Researcher: A phenylalanine juts from a helix at this site on Gp15, a protein from a Leuconostoc bacteriophage. The target sequence is: MRLNEQLTDIIEFDGHQYELNMSFDNVLTLFDMLADDELTEFEKLNGAIILLIGHDIEVDWQTKQDIFEAVFKQAINSTSNDDVSYDLAGNPMPNNPSEQEKDFDLKQDADLIFASFLFDYKIDLFEQQGKMHWKKFIALLNNLSSETPLSRIREIRNYQPSKHDSAEYKEKMQKLKRRVALREEGDYG

The starting minibinder, 65 residues long, is: NEEAEKYIKIFRKLSKGNPSIEKLFKRLERDYEDDEDDFFFILWLLLKAIMKYNGEDFDDDFFDD

How do they meet?

Modeller: That phenylalanine, Phe119, lies against the binder's third helix, while the second helix covers target Asp111, Phe114 and Phe126. All structures and outcomes here are computed predictions, with nothing measured in a lab. Each candidate is made from, and compared with, the best design so far, called the parent.

Researcher: What do p.Leu46Tyr and p.Ile50Met do together? In the third helix, Leu46 rests on target Leu112, and Ile50 grazes target Leu118.

Modeller: Predicted affinity falls. No reliable binding arrangement emerges, and either substitution could be responsible.

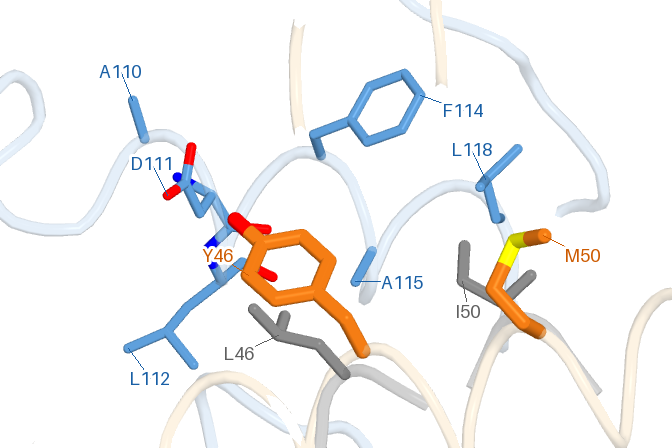
Substitutions p.Leu46Tyr and p.Ile50Met overlaid on the parent's pose, with old side chains gray, new ones orange, and target residues, including Leu112 and Leu118, blue. These views use one predicted model apiece and draw its polar contacts as dashes; the discussion ignores those that don't recur across predictions.

Researcher: And p.Leu24Tyr with p.Leu45Met? Leu24 meets target Asp111 and Phe114; Leu45 meets target Arg152 and Ile153.

Modeller: This candidate ranks lower, and its placement is uncertain. One or both leucines may fill spaces that suit their compact, branched shape.

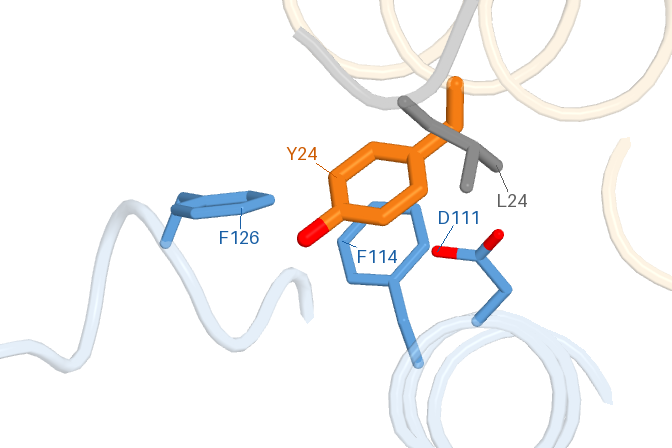
Substitution p.Leu24Tyr beside target Asp111, Phe114 and Phe126.

Researcher: What about p.Ile50Leu alone, at that glancing contact with target Leu118?

Modeller: It is predicted to be deleterious, with no dependable docking. So faint a contact hardly explains this; perhaps isoleucine's shape supports the binder's own packing.

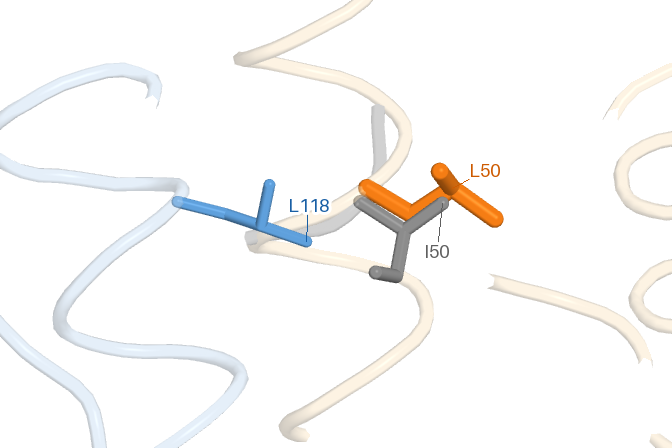
Substitution p.Ile50Leu near target Leu118.

Researcher: Binder Tyr53 lies against target Leu118 and Lys122. How does p.Tyr53Glu fare?

Modeller: It is inferior by the score, and the complex becomes uncertain. Glutamate could in principle pair with lysine, but probably cannot replace the ring's broad packing surface.

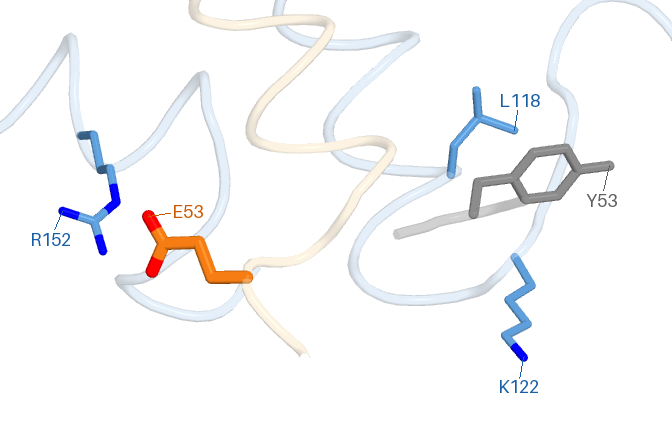
Substitution p.Tyr53Glu overlaid on the parent's pose, near target Leu118 and Lys122.

Researcher: Take p.Phe40Ile with p.Leu46Arg. Phe40 has no persistent target partner, and Leu46 touches target Leu112.

Modeller: The pair is predicted to be damaging, leaving no convincing pose. A charge beside that leucine may be costly, though losing Phe40 could also disturb the binder's fold.

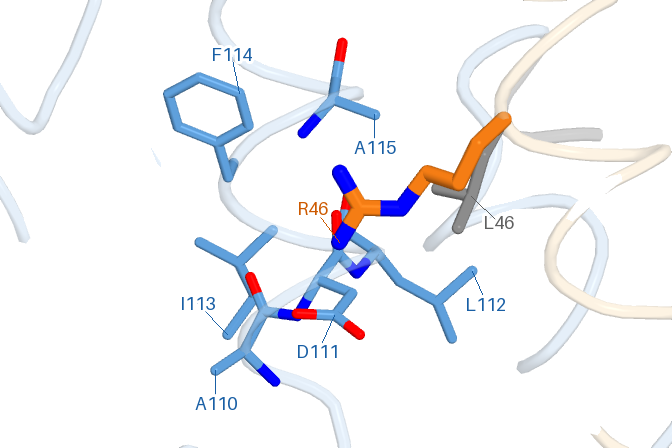
Substitution p.Leu46Arg overlaid on the parent's pose, near target Asp111 and Leu112.

Researcher: What about p.Arg27Ser with p.Asp64Leu? Arg27, in the second helix, forms a salt bridge with target Asp111; Asp64, in the tail, makes no lasting contact.

Modeller: Predicted affinity rises sharply, and this becomes the parent. Ser27 hydrogen-bonds to Asp111, Leu64 stays unengaged, and binder Lys48 now reaches target Phe119. A smaller residue at 27 may let the helices settle better, but neither substitution is isolated.

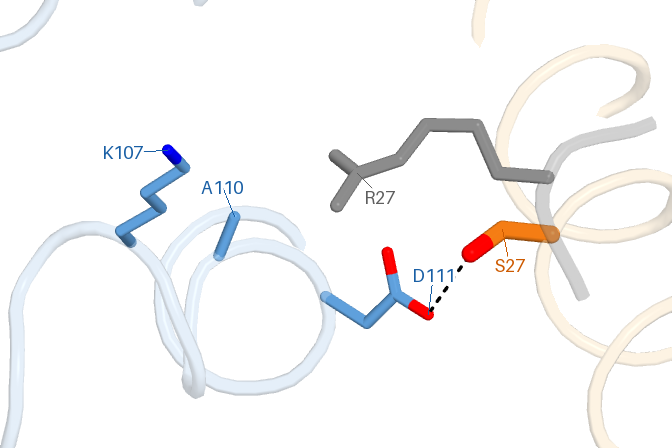
Substitution p.Arg27Ser beside target Lys107, Ala110 and Asp111.

Researcher: Binder Ala49 nestles among target Ala115, Phe119 and Pro149. What follows from p.Ala49Phe?

Modeller: The candidate ranks lower. The ring reaches target Phe119, Glu147, Thr148, Pro149 and Arg152, but the binder shifts, and its Ser20 leaves target Phe114 and Phe126 for other contacts. The bulk probably levers the helices out of position.

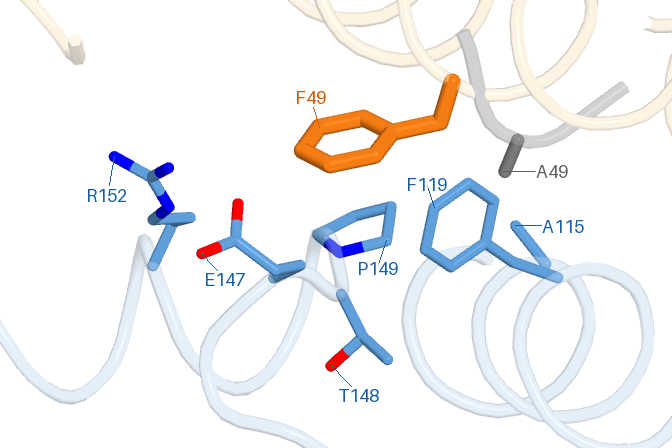
Substitution p.Ala49Phe among target Phe119, Pro149 and Arg152.

Researcher: And p.Leu46Tyr by itself, replacing the leucine against target Leu112?

Modeller: It is predicted to be beneficial and is carried forward. Tyr46 spans target Asp111, Leu112 and Ala115 and hydrogen-bonds to the Leu112 backbone, so wider coverage plausibly helps. Its earlier loss may reflect the accompanying p.Ile50Met or the different parent.

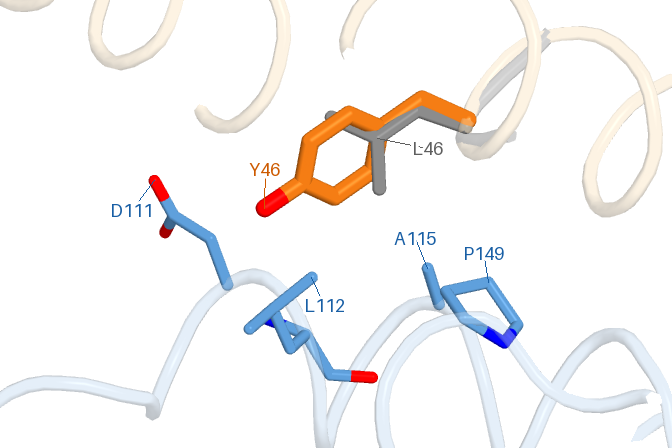
Substitution p.Leu46Tyr beside target Asp111, Leu112 and Ala115.

Researcher: Ser20, in the binder's second helix, touches target Phe114 and Phe126 and hydrogen-bonds to Asp124. What does p.Ser20Pro do?

Modeller: Predicted affinity falls steeply, without a trustworthy pose. Proline removes the hydroxyl and constrains the backbone; either could matter.

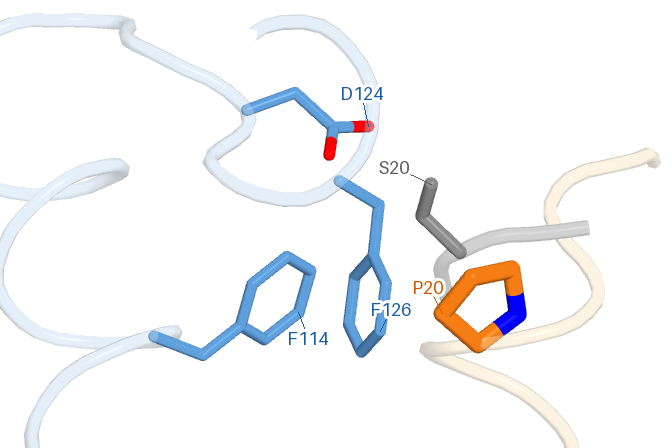
Substitution p.Ser20Pro near target Phe114, Asp124 and Phe126.

Researcher: Consider p.Tyr46Phe with p.Leu64Phe. Tyr46 has its packing and backbone bond, while Leu64 has no regular partner.

Modeller: The pair is predicted to be neutral, so the parent stays. Phe46 keeps the packing without the bond, and Phe64 meets target Tyr169, Lys172, Met173 and Leu176. The ring may suffice at 46, unless the new tail contacts mask a loss.

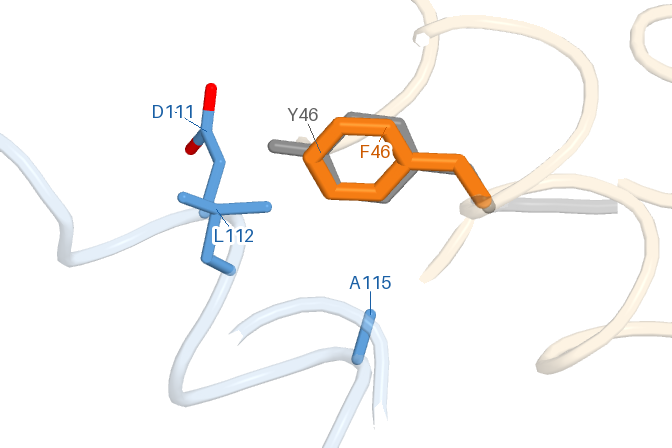
Substitution p.Tyr46Phe beside target Asp111, Leu112 and Ala115.

Researcher: What of p.Asp31Ile with p.Asp38Ser? Asp31 sits near the like-charged target Asp111, and its backbone hydrogen-bonds to target Arg179. Asp38 touches target Leu176 and Arg179.

Modeller: That candidate is inferior by the score. Both new residues contact only Arg179, and binder Tyr46 and Lys52 lose their hydrogen bonds to the target backbone. The lost contacts may outweigh any relief of repulsion.

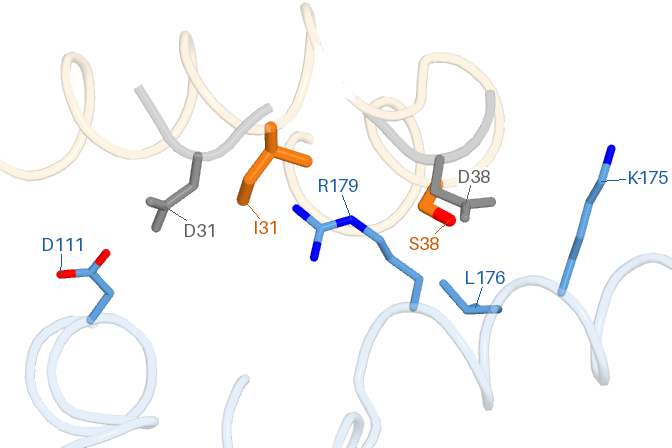
Substitutions p.Asp31Ile and p.Asp38Ser near target Asp111, Leu176 and Arg179.

Researcher: And p.Leu24Phe with p.Ala49Gly? Leu24 lies on target Asp111 and Phe114, and Ala49 on target Ala115, Phe119 and Pro149.

Modeller: They rank far lower, with no clear placement. The ring could crowd its neighbours, while glycine removes a packing methyl and tends to loosen helices.

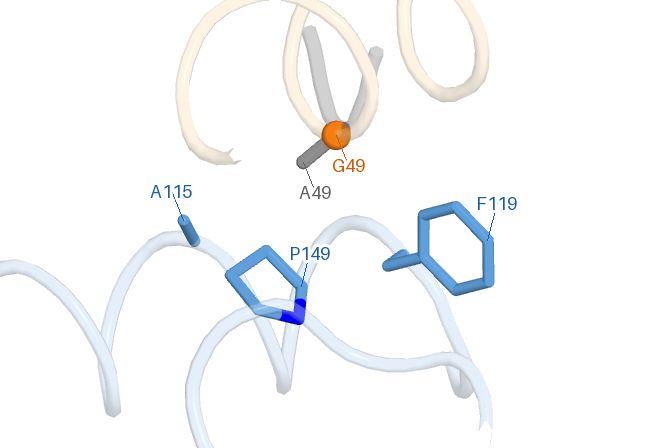
Substitution p.Ala49Gly among target Ala115, Phe119 and Pro149.

Researcher: How about p.Ser20Asp with p.Tyr46Phe? The old hydroxyls bond to target Asp124 and the Leu112 backbone, respectively.

Modeller: The combination is predicted to be strongly deleterious. Asp20 sits near the negative target Asp124 and Glu127, binder Lys23 leaves target Phe126, and binder Lys52 loses its hydrogen bond. Phe46 still packs and appears in a neutral candidate, so repulsion at 20 is the likelier cause.

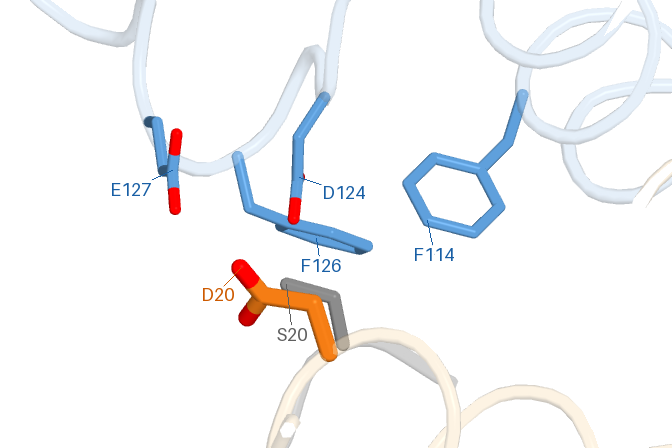
Substitution p.Ser20Asp beside target Asp124, Phe126 and Glu127.

Researcher: Suppose p.Ser20Pro, at that Asp124 contact, comes with p.Lys52Pro. Lys52 leans on target Phe119 and bonds to its backbone.

Modeller: Predicted affinity falls a long way, and docking is unreliable. Proline at 20 is already very damaging alone, so the cost of the second, a likely helix breaker, is unknown.

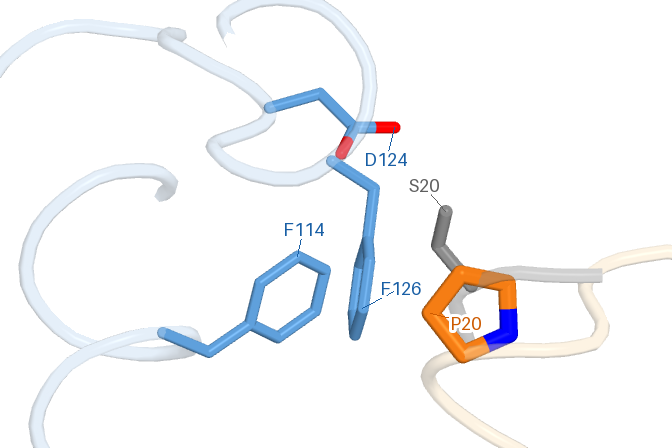
Substitution p.Ser20Pro with target Phe114, Asp124 and Phe126.

Researcher: What about p.Asp38Glu with p.Ala49Pro? Asp38 meets target Leu176 and Arg179, and Ala49 occupies its niche by target Phe119.

Modeller: This ranks much lower and yields no credible pose. Proline probably distorts the third helix, although glutamate may contribute.

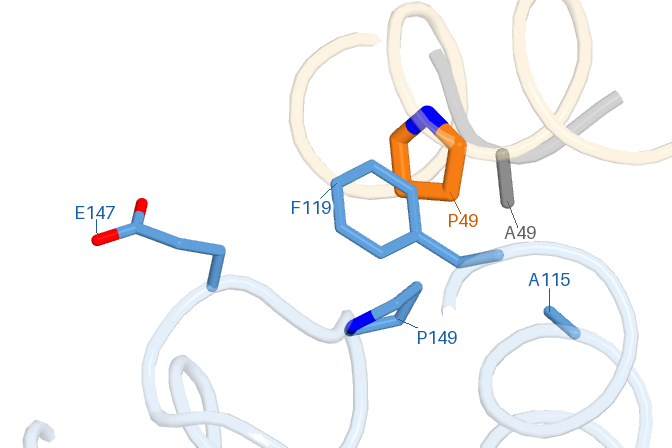
Substitution p.Ala49Pro overlaid on the parent's pose, near target Ala115, Phe119 and Pro149.

Researcher: In the second helix, Lys23 touches target Phe126 and Tyr32 touches target Arg179. What do p.Lys23Pro and p.Tyr32Lys do?

Modeller: Together they are predicted to be severely damaging. Neither new residue holds a target contact, and binder Tyr46 loses its hydrogen bond. Lost packing and a disturbed helix are both plausible causes.

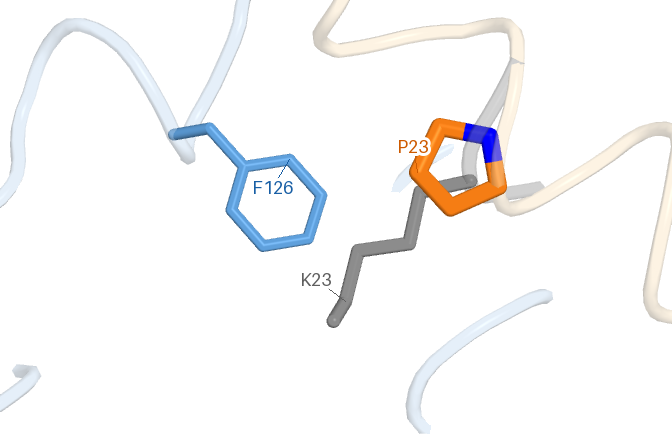
Substitution p.Lys23Pro near target Phe126.

Researcher: And p.Tyr7Met with p.Asp38Phe? Tyr7, in the first helix, has no stable target contact; Asp38 lies against target Leu176 and Arg179.

Modeller: This candidate is superior by the score and becomes the parent. Phe38 covers both residues and adds target Val180, while Met7 remains unengaged. Binder Phe41 leaves Leu176, Ala49 leaves target Pro149, and Tyr46 loses its hydrogen bond. The new hydrophobic packing plausibly outweighs those losses, though Met7 could help indirectly.

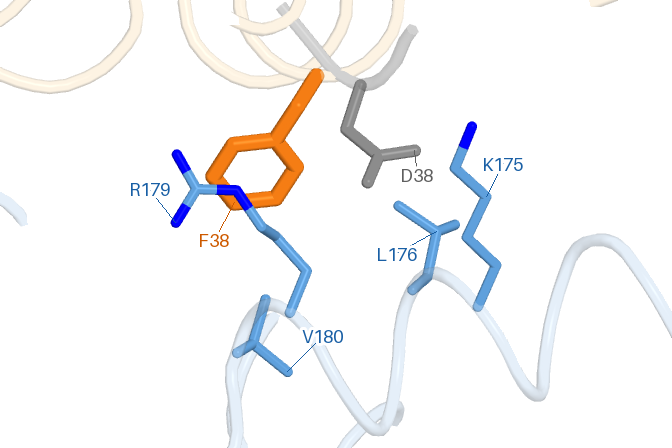
Substitution p.Asp38Phe beside target Leu176, Arg179 and Val180.

Researcher: What does p.Lys23Arg do where the lysine lies across target Phe126?

Modeller: It is predicted to be tolerated, with no real change, and the parent stays. Arginine keeps that contact, suggesting that either long side chain can cover the ring.

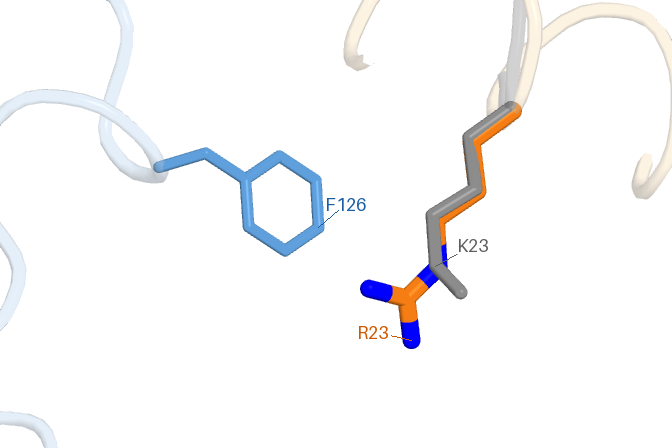
Substitution p.Lys23Arg near target Phe126.

Researcher: Which design is best overall?

Modeller: The current parent, carrying p.Tyr7Met, p.Arg27Ser, p.Asp38Phe, p.Leu46Tyr and p.Asp64Leu. It ranks far higher than the start, with a confidently predicted interface. Its sequence is: NEEAEKMIKIFRKLSKGNPSIEKLFKSLERDYEDDEDFFFFILWLYLKAIMKYNGEDFDDDFFLD

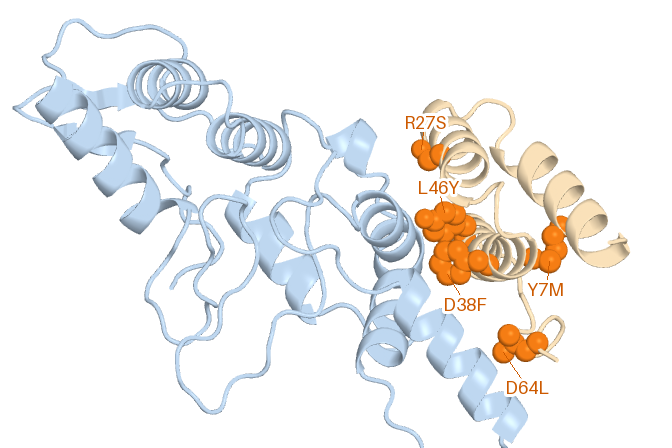
The final complex, with the target pale blue, the binder pale orange and side chains that differ from the start as orange spheres.

Researcher: So what does this target want from a binder?

Modeller: The predictions favor two intact helices with closely fitted side chains. On the binder's third helix, that means an aromatic ring at 46 over target Leu112 and Ala115, a small alanine at 49 beside target Phe119, tyrosine at 53, and probably phenylalanine at 38. Binder Phe41 and Leu45 cover target Ile153, while Lys48 and Lys52 flank Phe119. Binder Ile50 seems worth keeping despite its slight contact.

On the second helix, they favor serine at 20 for target Asp124, lysine or arginine at 23, probably leucine at 24, and serine at 27, though that is seen only with Leu64. In the final model, binder Asp34 and Asp35 add salt bridges to target Arg179 from the connecting loop.

They disfavor bulk at 49, glutamate at 53 and proline in the contacting helices. Judging from paired substitutions, negative charge at 20 and arginine at 46 also look best avoided.